User: The target is 5-hydroxyisourate hydrolase: MSRSHITTHVLDTGTGRPAVGVSARLDRQTPDGWQEVAEGTTDDDGRITSLGPEALEAGTYRIDFETGSYFAAANTETFFPSVSLIFELTDPAQHYHVPLLISPFAYSTYRGS

The starting nanobody, numbered sequentially like the target, is: QVQLQESGGGLVQAGGSLRLSCAASGYTLDFVYMGWYRQAPGKEREFVAAILRDDTLEYADSVKGRFTISRDNAKNTVYLQMNSLKPEDTAVYYCAAVLMTSDNKMYWGQGTQVTVSS

A model of the two together, with the target as the first chain:
Amino acid sequence: MSRSHITTHVLDTGTGRPAVGVSARLDRQTPDGWQEVAEGTTDDDGRITSLGPEALEAGTYRIDFETGSYFAAANTETFFPSVSLIFELTDPAQHYHVPLLISPFAYSTYRGS
Amino acid sequence: QVQLQESGGGLVQAGGSLRLSCAASGYTLDFVYMGWYRQAPGKEREFVAAILRDDTLEYADSVKGRFTISRDNAKNTVYLQMNSLKPEDTAVYYCAAVLMTSDNKMYWGQGTQVTVSS
Repeated sequence: MSRSHITTHVLDTGTGRPAVGVSARLDRQTPDGWQEVAEGTTDDDGRITSLGPEALEAGTYRIDFETGSYFAAANTETFFPSVSLIFELTDPAQHYHVPLLISPFAYSTYRGS
Repeated sequence: QVQLQESGGGLVQAGGSLRLSCAASGYTLDFVYMGWYRQAPGKEREFVAAILRDDTLEYADSVKGRFTISRDNAKNTVYLQMNSLKPEDTAVYYCAAVLMTSDNKMYWGQGTQVTVSS
């Protein structure tokens, strides 16, 4: 199974389970603003492994997660209508895993491997 | 393998206090998230409290003001101080952690029983 150059995983710490069905969009920064690279939705394990091409150029990227819609479907109030993570892809030879931990009133991220 | 062990559960009267501990065995833990969950008979497992790597604290509404989560990095241990306990706090309490790994998976302890009598 091939995977995209950028991957993510969303864990719902409010339930202790993977966050299934979270929509996300990957953008690349250009002189004209943000240009969409891909869209994806987390699978049954909370992962997006097909979020754009297998090889990307170095640059600044953004993943926008539709976490508000996720919590709304679970009838759960949240402080955050969405989560947006901006990061640098500085070495195109490396893989970039950008995981997200979400709860209704907090989130965190770190660079995965 | 990383293993989490809860301790400190037991029987206590309503209004009393208990302190739960969650210790990692093996290598020194470098966690992103440490949390407490509980499951009462016939109910779904529910979130209780958590502490993130940056010391951000989260609490379920039902325990705010009564429970306090803290950590001792030297002992690689997370604590849950439970005060003003009520019969509805009766449950098996589980410790869970997310470590600095690429898989972003949650590791679970075995659970410790807390019983609050009226």

Advisor: All structures and binding outcomes here are computed predictions, untested by experiment.

User: With that design as the parent, would you expect L52F/L99K to loosen its hold?

Advisor: Yes, the predicted hold loosens, so the parent stays. In CDR2, F52 packs against target S108, which leucine only grazes, while CDR3 position 99 remains marginal. Binder E58 loses target A106, but the contacts don't clearly explain the decline.

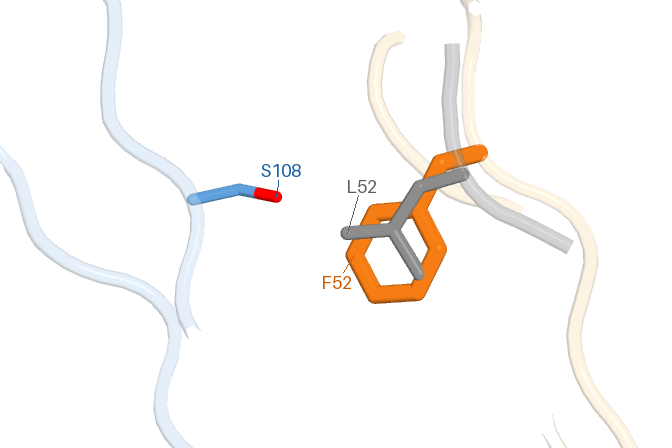
L52F beside target S108, with the old side chain gray, the new one orange and the target blue. Here and below, any dashes link polar atoms that lie close in one sampled model; the text goes by what most predictions agree on, which may be fewer bonds.

User: Claim: Y33N/S102H and the parent bind about equally. True or false?

Advisor: False; predicted binding is far worse, with no reliable pose. In the parent, CDR1's Y33 packs against target T13 and L101 and hydrogen-bonds to T13's backbone, while CDR3's S102 touches target H97 and S113. Either substitution could be responsible.

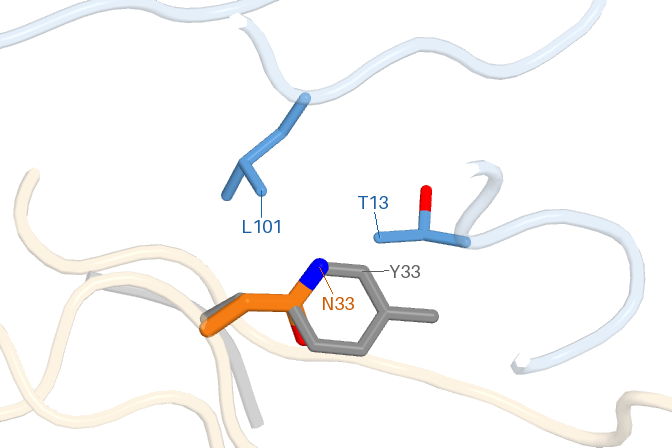
Y33N with target T13 and L101.

User: What is the expected outcome of Y33D/D103A?

Advisor: Probably greatly diminished binding, and the complex cannot be modelled confidently. Aspartate puts a charge where the ring meets target L101, and alanine removes one near target R47, which binder D103's backbone hydrogen-bonds to.

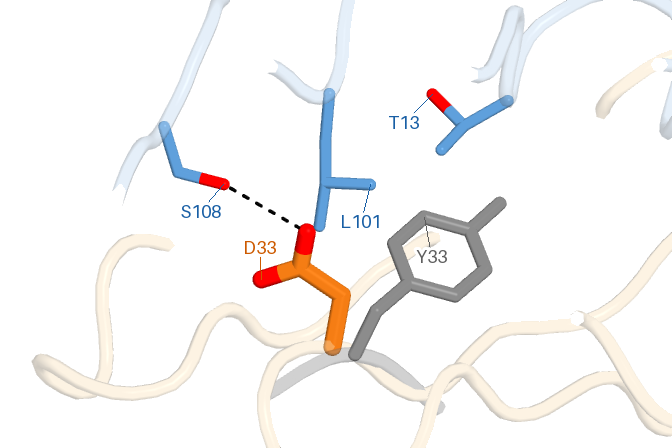
Y33D with target T13, L101 and S108.

User: Would you expect S102N/M106Q to weaken the grip?

Advisor: Yes, it is predicted to weaken. N102 trades target H97 and S113 for a backbone hydrogen bond to Y110. Q106 still packs on target L11 and G16, a patch that may prefer nonpolar methionine. Binder D103 also loses its bond to target R47.

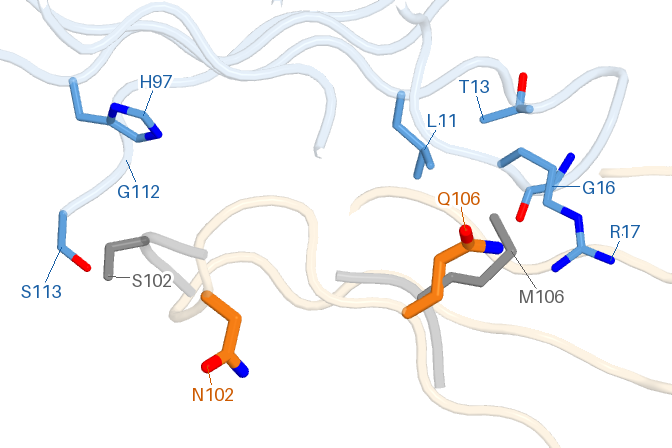
M106Q and S102N with target L11, G16, H97 and S113.

User: True or false: S102L/M106Y binds about as well as the parent?

Advisor: False; it is predicted to bind much worse. Y106 adds packing on target R17 and hydrogen bonds to the D12 and T13 backbone, but L102 loses target H97 and hardly reaches S113. Added contacts don't guarantee improvement.

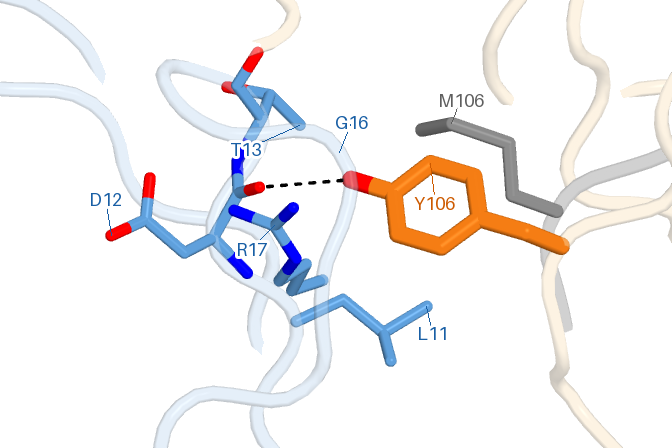
M106Y with target L11, D12, T13, G16 and R17.

User: What should we expect from L99V/N104R?

Advisor: Probably much poorer binding, without a dependable pose. Binder L99 is peripheral, whereas CDR3's N104 nestles among target H9, P99 and Y110, hydrogen-bonding to H9 and Y110. Arginine may be too long for that space.

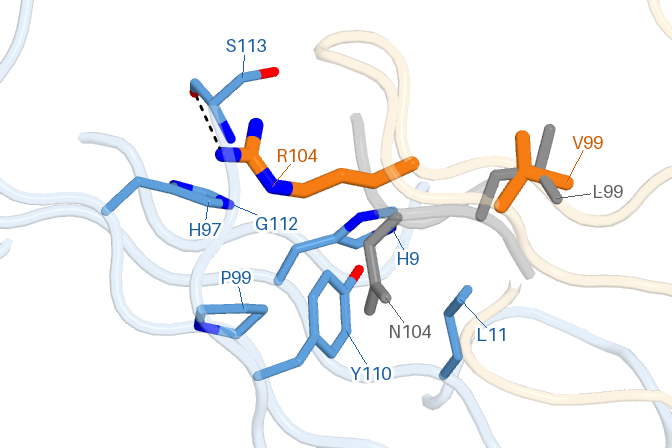
N104R and L99V with target H9, P99 and Y110.

User: Would Y33S/N104H loosen the hold?

Advisor: Yes, sharply in the prediction, and no convincing pose emerges. Serine removes the ring that covers target T13 and L101, while histidine may crowd the space by target H9.

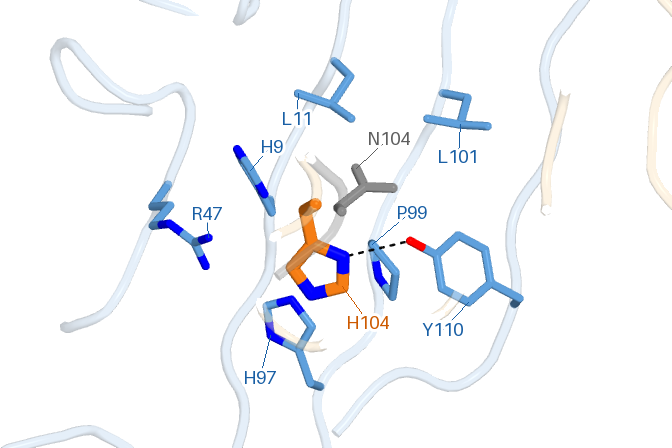
N104H with target H9, P99 and Y110.

User: Claim: Y33H/S102Y matches the parent. True or false?

Advisor: False; modelled binding is far worse. H33 still packs on target T13 and L101 but lacks the backbone hydrogen bond. Y102 keeps target S113 and loses H97. Every replacement of S102 so far is larger, hinting that small size matters.

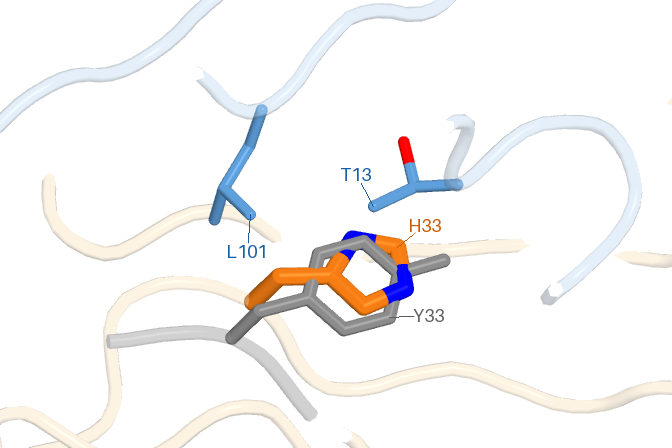
Y33H with target T13 and L101.

User: What is the likely outcome of Y33V/D103I?

Advisor: Probably a large loss of binding, with the placement uncertain. Valine likely covers less of target T13 and L101, and isoleucine offers no charge to target R47.

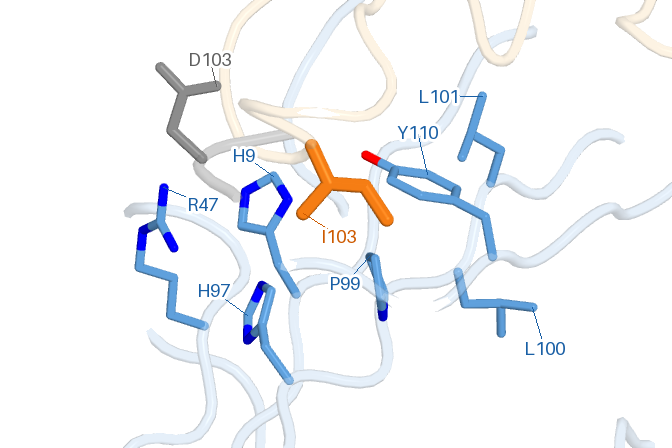
D103I laid onto the parent's pose, with target H9, R47 and H97.

User: Would you expect L52M/K105R to loosen the hold?

Advisor: No, the predicted hold tightens, and this variant becomes the parent. M52 only brushes target S108, as leucine does, and CDR3's R105 gives up lysine's faint contact with target R47, so direct contacts don't explain it. The benefit may be indirect: binder N104 gains a hydrogen bond to target H9's backbone, and binder D103 now forms a salt bridge with target R47 and a hydrogen bond to H97. Binder Y33 keeps only its packing.

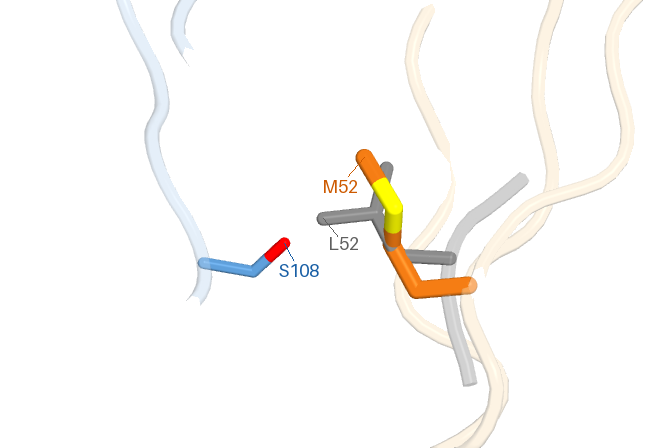
L52M beside target S108.

User: True or false: Y33I/D103I binds about as well as this new parent?

Advisor: False; it is predicted to be far weaker and has no trustworthy pose. I103 cannot make the salt bridge to target R47, and branched I33 may poorly mimic a flat ring.

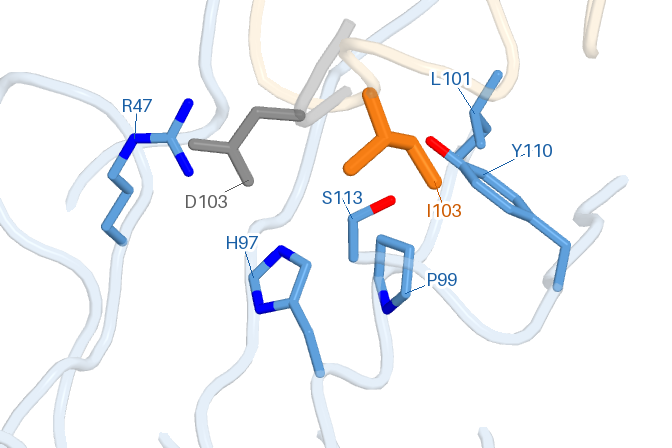
D103I laid onto the parent's pose, with target R47 and H97.

User: What is expected of Y33R/N104W?

Advisor: Probably severely reduced binding. R33 still packs on target T13 and L101. W104 leaves target P99 and Y110 to lie against H9, R47 and H97, and binder D103's salt bridge disappears. The bulky ring plausibly disturbs the loop's fit.

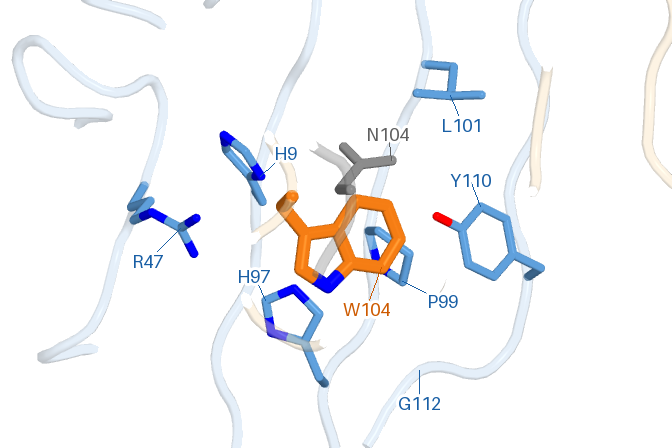
N104W with target H9, R47, H97, P99 and Y110.

User: Would M100Q/N104S weaken the grip?

Advisor: No, the predicted grip is about unchanged, so the parent stays. S104 loses target Y110 but keeps H9 and P99 and hydrogen-bonds to H97. Q100 retains packing on target Y110 and adds hydrogen bonds to R111 and S113, possibly compensating.

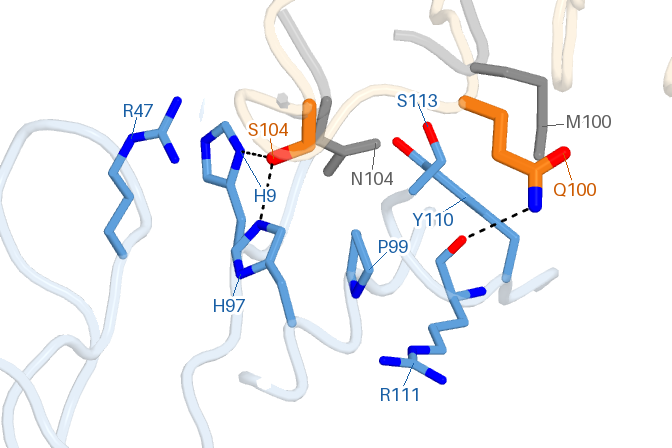
N104S and M100Q with target H9, H97, P99, Y110, R111 and S113.

User: Claim: L99G/D103Y and the parent bind about equally. True or false?

Advisor: False; computed binding is much worse. G99 gains a backbone hydrogen bond to target Y110, but Y103 makes no lasting contact, forfeiting target R47 and H97. That loss is the likelier cause, though glycine may also make the loop floppier.

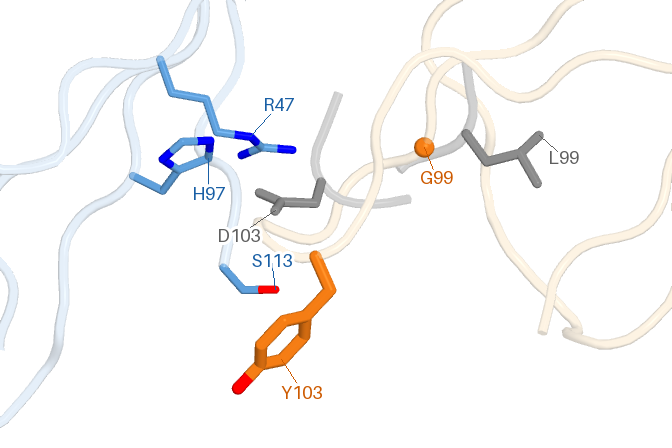
D103Y and L99G with target R47, H97 and S113.

User: What is the expected outcome of D103L/N104Q?

Advisor: Probably a steep drop in binding. L103 loses target R47 and only skims H9, H97 and Y110. Q104 keeps its backbone hydrogen bonds but loses the side-chain ones to target H9 and Y110, suggesting the amide needs asparagine's shorter reach.

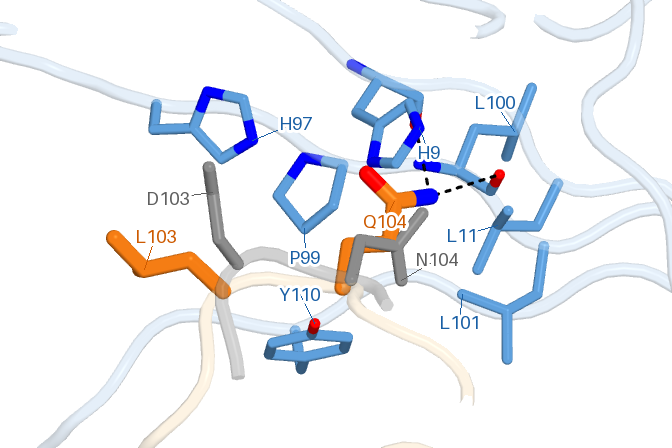
N104Q and D103L with target H9, H97, P99 and Y110.

User: Would you expect Y33K/V98Q to loosen the hold?

Advisor: Yes, greatly, according to the prediction, which finds no credible pose. Both substitutions bring polar groups toward target L101, which binder Y33 covers and V98 lightly touches. Burying them may be costly.

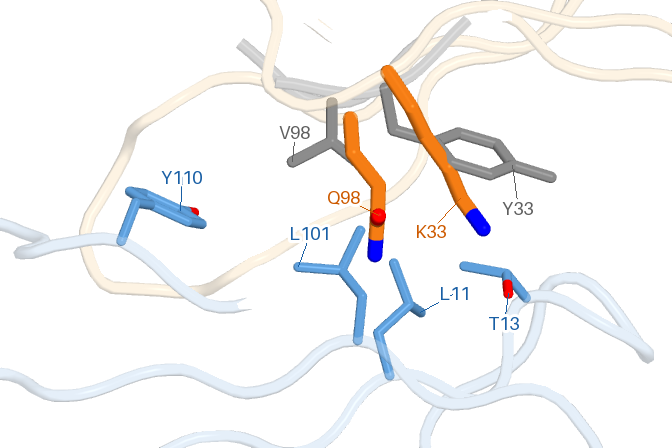
Y33K and V98Q laid onto the parent's pose, with target L11, T13, L101 and Y110.

User: True or false: E58D/N104S binds about as well as the parent?

Advisor: True, about equally in the prediction, and the parent stays. The shorter D58 in CDR2 loses the hydrogen bond to target S103, which thus seems dispensable. S104 again contacts target H9, H97 and P99, so serine appears tolerated even without Q100.

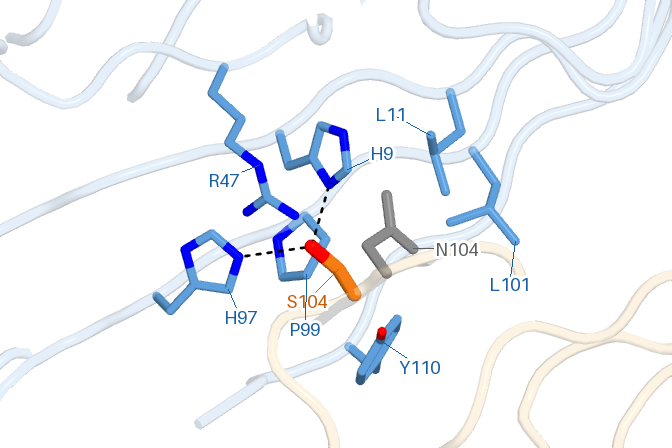
N104S with target H9, H97, P99 and Y110.

User: What should we expect from Y33F/T101W?

Advisor: Probably improved binding, and both substitutions carry forward. F33 keeps packing on target T13 but loses L101. Where threonine only grazes target S113, CDR3's W101 packs against R111 and hydrogen-bonds through its backbone to S113. Binder V98 now packs on target L101 and Y110, and binder S102 hydrogen-bonds to Y110. Tryptophan lying against arginine is an attractive explanation, but neither substitution appears alone.

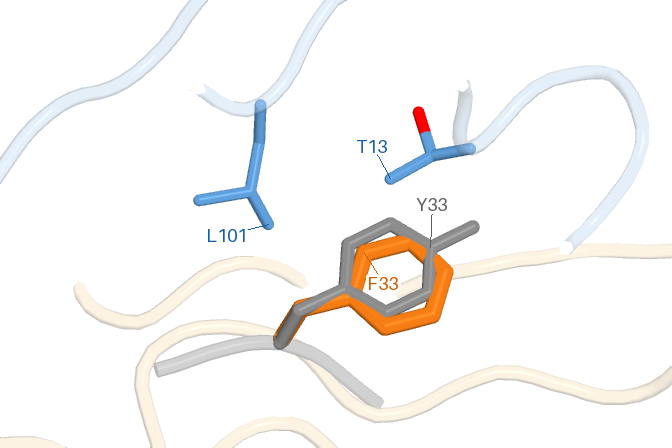
Y33F with target T13 and L101.

User: Which design is best overall?

Advisor: The one carrying Y33F/L52M/T101W/K105R. It is predicted to bind better than the start, with moderate confidence in its interface: QVQLQESGGGLVQAGGSLRLSCAASGYTLDFVFMGWYRQAPGKEREFVAAIMRDDTLEYADSVKGRFTISRDNAKNTVYLQMNSLKPEDTAVYYCAAVLMWSDNRMYWGQGTQVTVSS

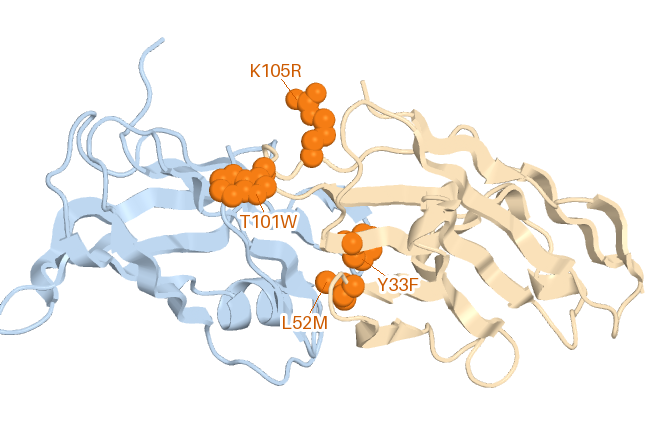
The final complex, target pale blue and binder pale orange, with side chains that differ from the start as orange spheres.

User: What does this target want from a binder?

Advisor: The predictions favor a CDR3 with small polar residues at its center: serine at 102 near target Y110 and S113, aspartate at 103 paired with target R47, and asparagine, or alternatively serine, at 104 against target H9 and P99.

Around these, they favor hydrophobic cover: binder V32 and V98 on target L101 and Y110, phenylalanine or tyrosine at 33 on target T13, M106 on target L11 and G16, and possibly W101 on target R111. The binder's framework contributes too, with Y37 and W108 on target G16. Binder positions 58 and 100 seem more forgiving.

Avoid enlarging binder positions 102 or 104, removing the charge at 103, or giving up the six-membered aromatic ring at 33. Because the substitutions all come in pairs, these preferences are inferred from recurring patterns.